The target is the magnesium chelatase subunit ChlD-like protein from Ectothiorhodospira mobilis.

Target sequence, possibly a single domain: MHRHRHGGGDVLYCLVLDCSASMLRSGRLSLAKGLLAGWLQQIYRQRAQVAVVGFSGREAWVIQAPARAGLANEHWIAPISGGGGTPMGQGLDLADRIMKRFRRRVAHAHIGVWLLTDGRVRRIPPAPVQADFCTIVDFETGRARSGGGLRIARAWDAAHCPADTFEVDAH

Starting minibinder sequence: MVEEVLKEIEEEAKKFKKENPDATDEEIKKKLREVYKRFVKENPEFPMDLMDKPLSLFKKLKKR

All structures and binding effects described here come from computation, not from measurement.

Step 1 makes R33W/P47S in the starting binder. R33, in helix 2, hydrogen-bonds to the backbone of target D132 and lies against target F133, while P47, in helix 3, rests on target F166. The pair is predicted to leave binding about unchanged, so the starting design remains the incumbent. The binder shifts, with W33 hydrogen-bonding to target H110 and S47 to target W114. Binder K41 gains a salt bridge to target D157, but binder K29 loses its bridge to target D132, and binder Y36 its hydrogen bond to target T135. The gains and losses plausibly cancel.

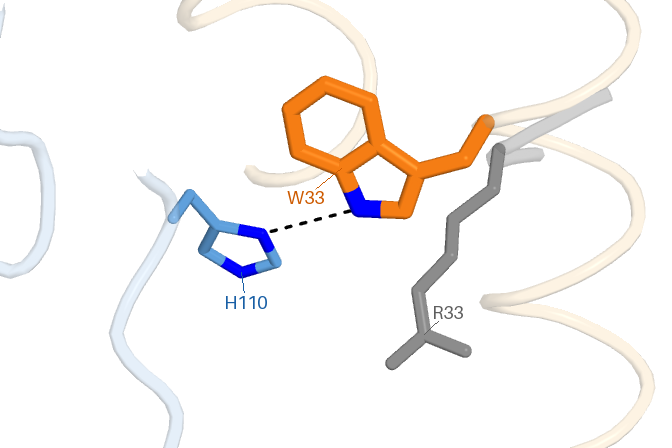
R33W beside target H110, with the old binder laid onto the new pose, the old side chain in gray, the new one in orange and the target in blue. Dashes in these pictures mark polar contacts in a single prediction; the discussion ignores those that don't recur across predictions.

Step 2 is E45Q/L55I. Binder E45 sits in a loop with no steady target contact, and L55, in helix 3, touches target H110 and F133. After these substitutions, the binder shows a large predicted gain in affinity and becomes the incumbent. I55 keeps both contacts and adds target V11, Y13 and I111, whereas Q45 only grazes target T165. The β-branched isoleucine probably fits this largely nonpolar strand surface better, though the step does not separate the two substitutions.

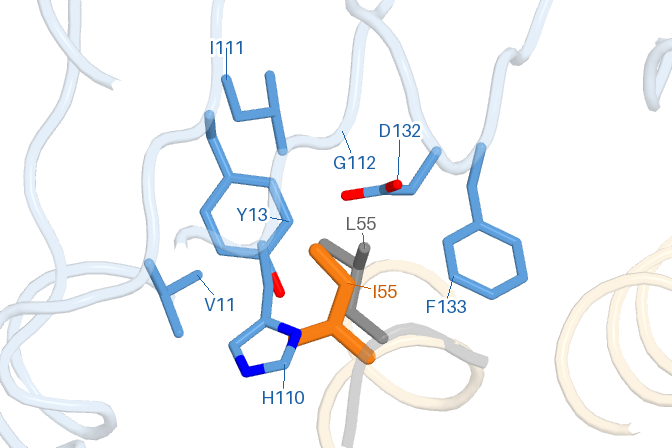
L55I among target V11, Y13, H110, I111 and F133.

Step 3 tries P47A/D52E in helix 3, where P47 touches target F166 and D52 hydrogen-bonds to target Q46. The prediction classes this mutant as affinity-neutral, and it is not kept. A47 reaches target W114 as well as F166, and E52 stays against target Q46 without the hydrogen bond. Binder M48 gains target Y13 and W114, while binder M51 loses target W39, so contacts seem to be redistributed with little net benefit.

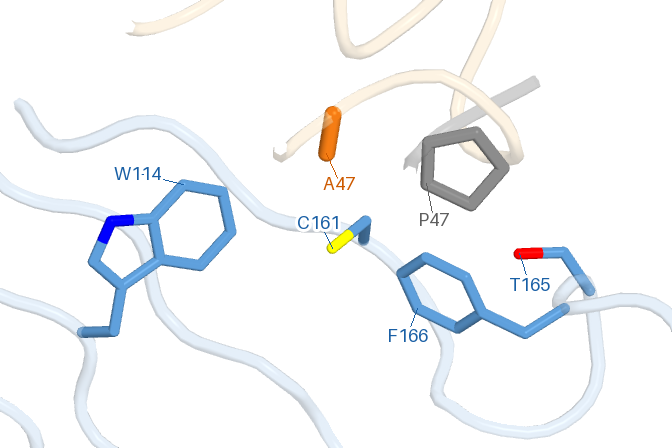
P47A with target W114, C161, T165 and F166.

Step 4 introduces I9F/K62E. Neither binder I9, in helix 1, nor K62, in the loop near the C-terminus, has a steady target contact. Following the change, the complex is predicted to be more stable, and both substitutions are carried forward. E62 hydrogen-bonds to target H110, a reasonable partner for a carboxylate. F9 makes no steady contact, so any effect it has is presumably indirect, perhaps through the binder's own packing. This step alone cannot divide the credit.

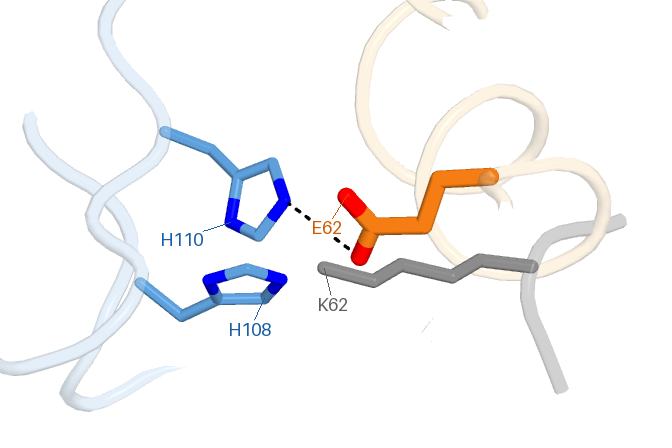
K62E near target H108 and H110.

Step 5 is K29R/K59R. K29, in helix 2, forms a salt bridge with target D132, and K59, in helix 3, forms one with target D10 while leaning on target H110. For this variant, predicted affinity declines, and the incumbent stays. Both bridges survive, R29 adds target F133, and R59 adds target V11 and a hydrogen bond to the backbone of target G7. Binder I55 loses target I111, which may reflect crowding, but the contacts do not clearly explain the decline.

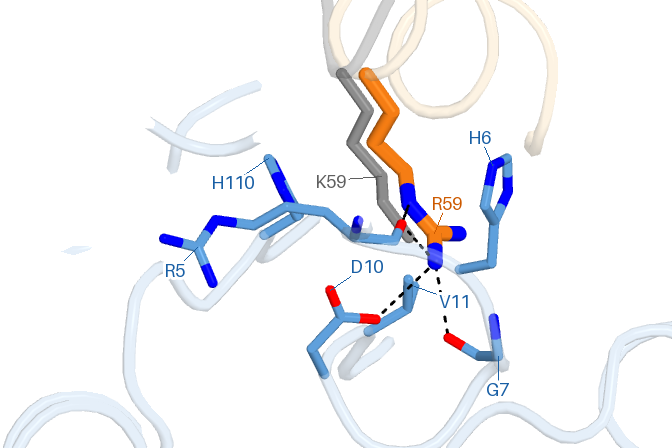
K59R with target G7, D10, V11 and H110.

Step 6 makes P54W/F58T in helix 3, where P54 lies against target F133 and F58 against target H110. The pair is predicted to weaken binding greatly and is dropped. W54 still meets target F133, but T58 hardly reaches target H110. The binder shifts, parting its K29 from target D132 and its L32 from target F133. The bulky indole may force this movement, the small threonine may give up useful aromatic packing, or both.

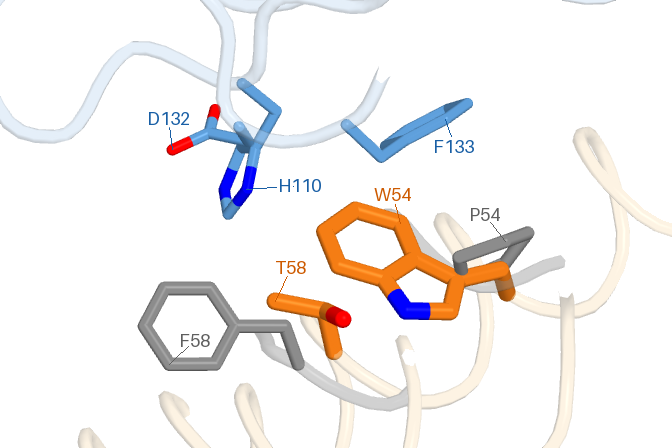
P54W/F58T with target H110, D132 and F133.

Step 7 tries L32M/R33Q in helix 2. Both original residues touch target F133, and R33 also hydrogen-bonds to the backbone of target D132. The binder now shows a large computed loss in affinity relative to the incumbent, which stands. M32 and Q33 both still touch target F133, and Q33 bonds to the backbone of target C134 instead. Leucine's shape or arginine's charge beside an acidic target residue may matter, but neither is tested alone here.

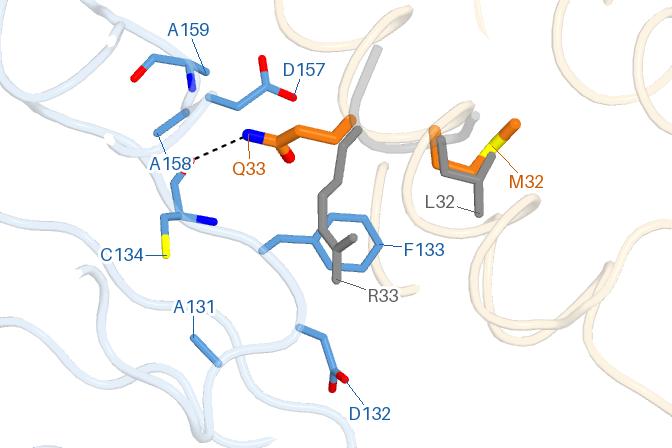
L32M/R33Q with target D132, F133, C134 and nearby residues.

Step 8 is the single substitution M51N. In the incumbent, this helix 3 methionine nestles among target Y13, W39, I43 and W114. The mutant is classed as strongly affinity-reducing in the prediction and is discarded. N51 retains only target W114, and binder I55 loses target I111. A short polar amide is probably a poor replacement for a long, flexible, nonpolar side chain in this aromatic-rich patch.

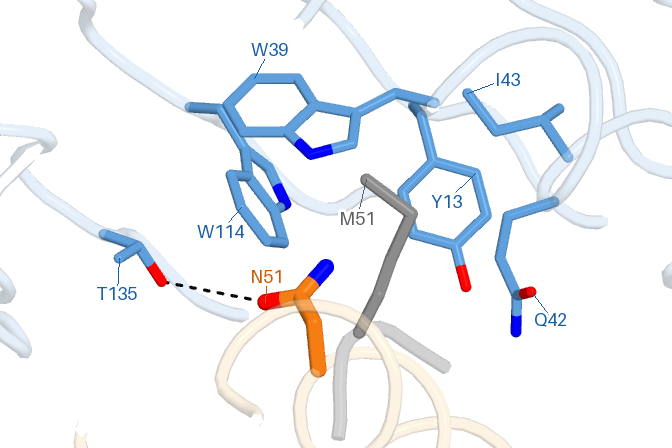
M51N among target Y13, W39, I43 and W114.

Step 9 replaces two helix 3 prolines with P47V/P54E. P47 contacts target F166, and P54 contacts target F133. Following these substitutions, the modelled complex is less stable, so neither is kept. V47 adds target W114 and C161, and E54 stays on target F133, but binder K29 and L32 lose target D132 and F133 respectively. A carboxylate may be unwelcome beside that aromatic ring and its acidic neighbour, although valine could share the blame.

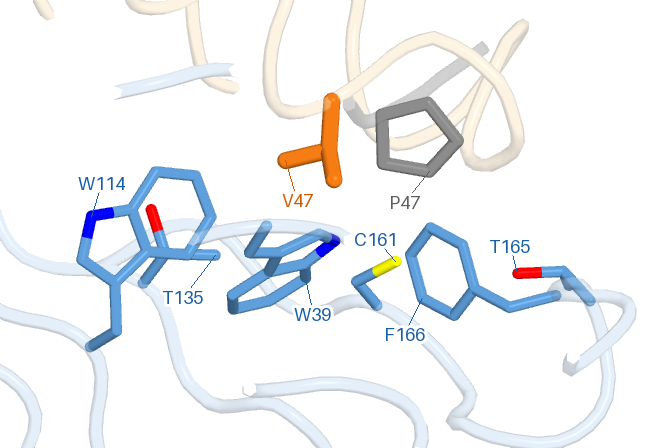
P47V with target W114, C161, F166 and nearby residues.

Step 10 makes I55M at the helix 3 position that touches target V11, Y13, H110, I111 and F133. The variant's predicted affinity declines, and isoleucine stays. M55 keeps all those partners and adds target G112, so lost contacts are not the explanation. A likely reading is that the stiffer isoleucine already fits, whereas methionine gives up more freedom of movement to occupy the same place.

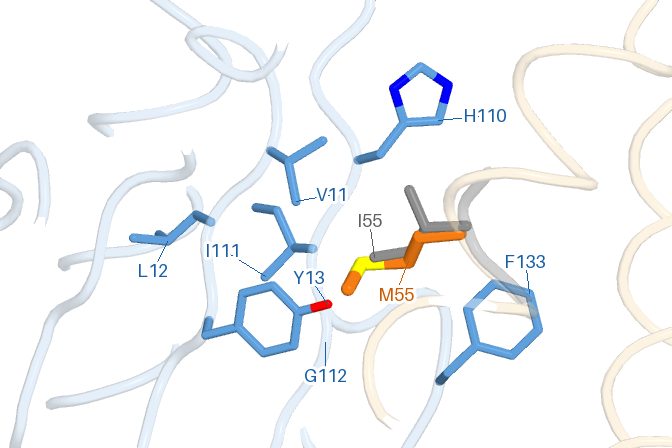
I55M among target V11, Y13, H110, I111, G112 and F133.

Step 11 tries E62H, replacing the loop glutamate that hydrogen-bonds to target H110. The substitution is predicted to leave binding essentially unchanged, and the incumbent is retained. H62 has no steady target contact, which suggests that the glutamate's hydrogen bond contributes little. Polar bonds near a chain end often have to compete with both water and local motion.

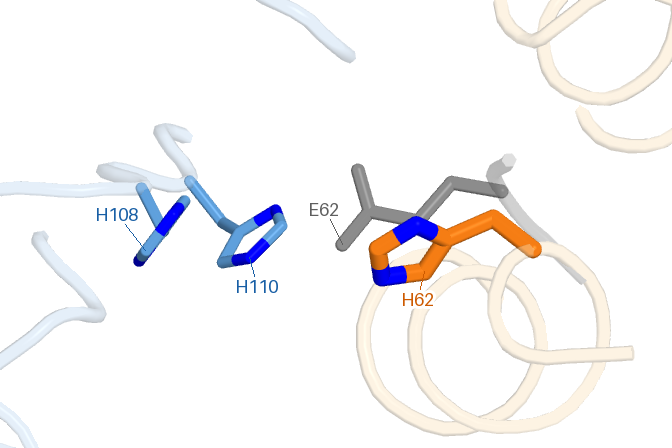
E62H near target H108 and H110.

Step 12 is L32Y, at the helix 2 leucine that rests against target F133. Afterwards the binder shows a large predicted loss in affinity, and the substitution is rejected. Y32 still touches target F133, but binder K29 loses its salt bridge to target D132, and binder M51 loses target W39. The larger, hydroxyl-bearing ring probably fits leucine's space badly and disturbs the surrounding interface.

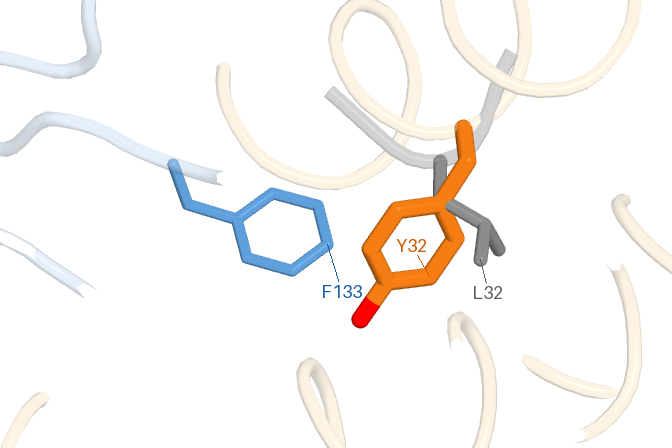
L32Y beside target F133.

Step 13 combines K37R/M51K. K37, in helix 2, lies along target D157, A158 and A159 and forms a salt bridge with the aspartate, while binder M51 sits among target Y13, W39, I43 and W114. The computed classification is strongly affinity-reducing, and the incumbent stands. No reliable pose emerges, so the new contacts cannot be described. Placing a charge in the nonpolar patch is a plausible cause, consistent with M51N, but the effect of K37R is unresolved.

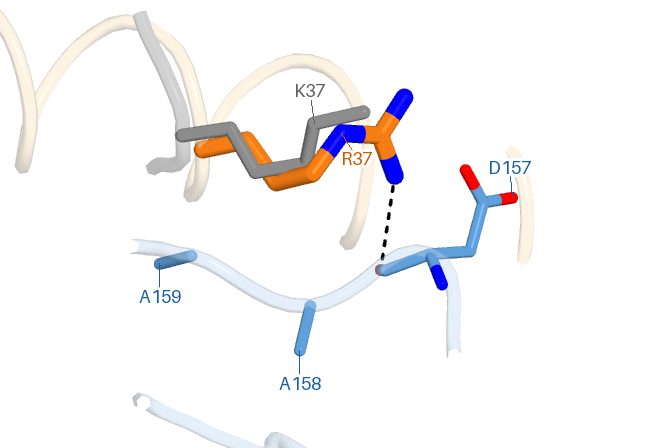
K37R with target D157, A158 and A159.

Step 14 makes E62K, exchanging the glutamate bonded to target H110 for the loop's original lysine. The complex is predicted to be about equally stable, and E62 stays. K62 only brushes target H108 and H110. Since this variant retains binder F9, the result points to I9F as the likelier source of the gain in step 4, by a route that the contacts do not reveal.

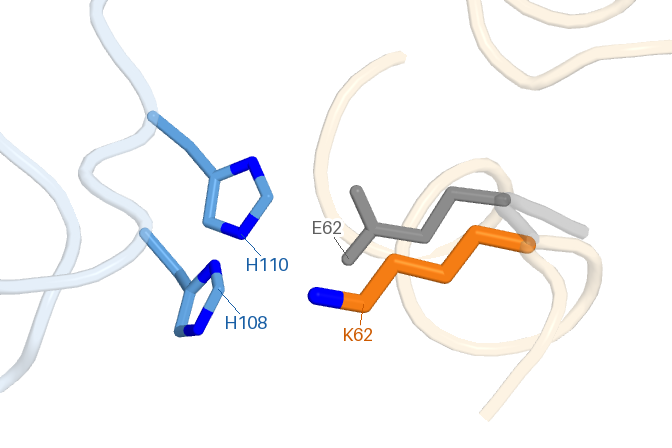
E62K near target H108 and H110.

Step 15 tries M48S/P54Y in helix 3. M48 touches target W39, Q42 and F166, and P54 touches target F133. Predicted affinity falls sharply for this variant, and it is set aside. S48 hydrogen-bonds to target Q42 but gives up the methionine's packing. Y54 meets target F133, while binder L32 and R33 lose their hold on that ring. Lost nonpolar surface at position 48 and crowding at position 54 could each contribute.

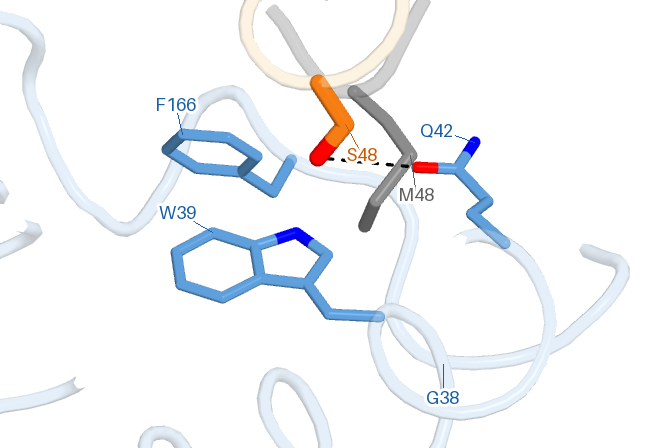
M48S with target G38, W39, Q42 and F166.

Step 16 is P47A/F58I, at helix 3 positions that touch target F166 and H110 respectively. The pair is predicted to leave binding much as it is and is not adopted. A47 contacts target C161 as well as F166, and I58 lies against target F133 instead of H110. Alanine again seems tolerated at position 47, and a sizeable nonpolar side chain at position 58 can apparently trade one partner for another.

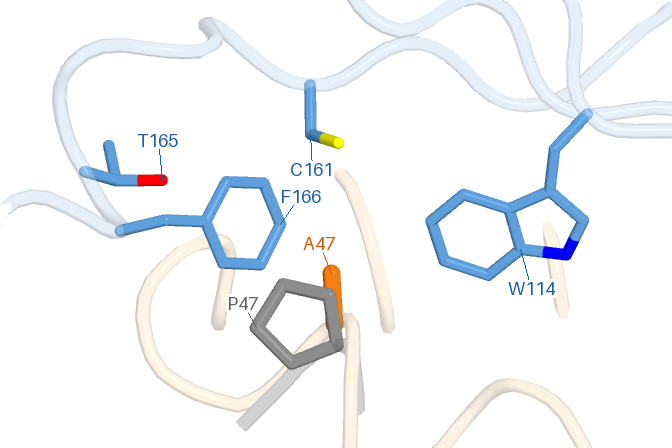
P47A with target W114, C161, T165 and F166.

Step 17 makes P54A alone, at the helix 3 proline lying against target F133. After this substitution, the binder shows a predicted gain in affinity and becomes the incumbent. A54 keeps the contact. Binder R33 gains a hydrogen bond to the backbone of target A131, binder Y36 reaches target F133, and binder P47 reaches target W114, though binder M51 and I55 lose target W39 and I111 respectively. Alanine restores the backbone NH that proline lacks and probably lets the helix settle, without the bulk or charge of the tryptophan, tyrosine and glutamate tried here.

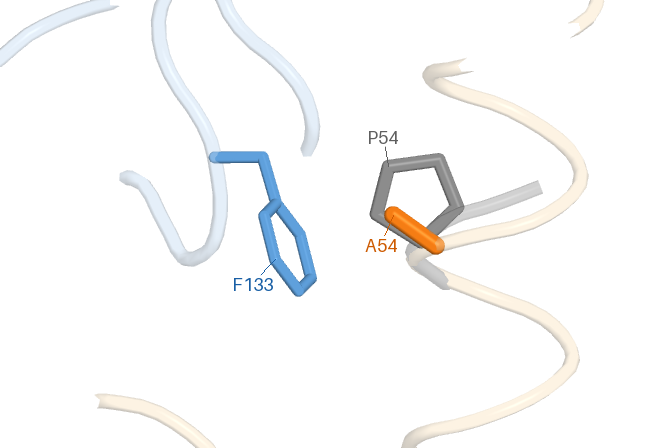
P54A beside target F133.

Step 18 introduces K29E/L32F in helix 2, where K29 forms a salt bridge with target D132 and L32 touches target F133. The prediction classes the mutant as affinity-reducing, so it is not kept. E29 has no steady target contact, F32 only skims target F133, and binder R33 loses its bond to target A131. Charge repulsion from target D132 may contribute, as may the poor fit of a ring at position 32, in line with L32Y.

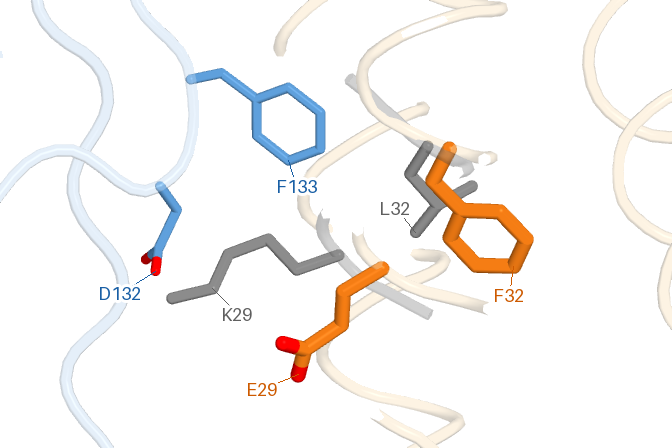
K29E/L32F with target D132 and F133.

Step 19 is K59R/E62Y. K59, in helix 3, pairs with target D10 and leans on target H110, to which the binder's loop residue E62 hydrogen-bonds. Following the change, the modelled complex is less stable, and the incumbent remains. R59 keeps the lysine's partners, Y62 has no steady contact, and binder R33 again loses its bond to target A131. Position 62 tolerates histidine and lysine, and both variants containing K59R fare worse, so arginine is the likelier cause, though it is never tested alone.

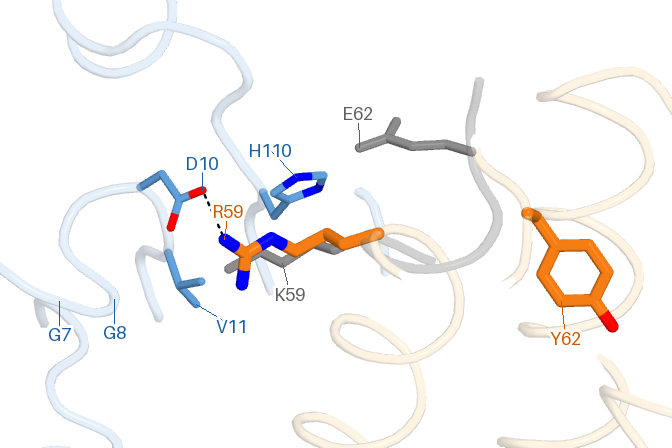
K59R/E62Y with target D10, V11, H110 and nearby residues.

The best design overall carries I9F/E45Q/P54A/L55I/K62E, from steps 2, 4 and 17. It is predicted to bind far better than the starting design, and its interface is modelled with confidence.

Final binder sequence: MVEEVLKEFEEEAKKFKKENPDATDEEIKKKLREVYKRFVKENPQFPMDLMDKAISLFKKLEKR

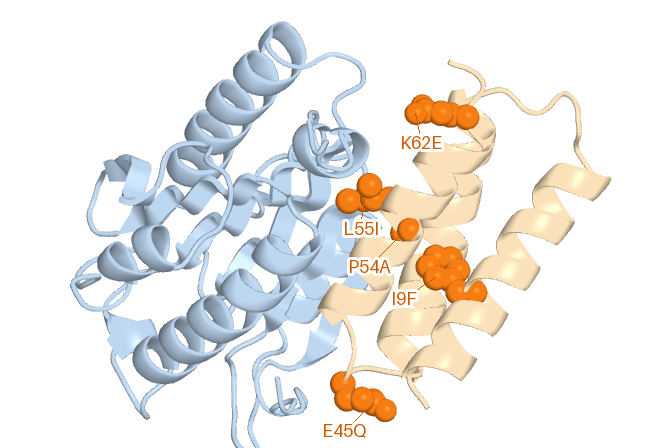
The whole final complex, with the target in pale blue, the binder in pale orange and the side chains that differ from the start as orange spheres.

Against this target, the predictions favor closely fitted nonpolar side chains along binder helix 3. In the final model, M48 and M51 together cover target Y13, W39, I43 and W114, and I55 lies on target V11, Y13, H110 and F133. Methionine is strongly preferred to asparagine at position 51, isoleucine is preferred to methionine at 55, and alanine is the best residue tried at 54. On helix 2, the favored designs keep L32, R33 and Y36 around target F133, with R33 bonded to the target backbone. They also keep binder K29, K37 and K59 opposite target D132, D157 and D10 respectively. Binder positions 47 and 62 look more permissive, and F9 appears worth keeping despite having no steady target contact.

The predictions disfavor polar residues at binder position 51 and aromatic rings at 32. On the less certain evidence of paired substitutions, they also disfavor bulk or charge at 54, small polar residues at 48 and 58, an acid at 29 and arginine at 59. Extra contacts alone do not ensure better predicted binding, and side chains that fit without displacing their neighbours tend to fare best.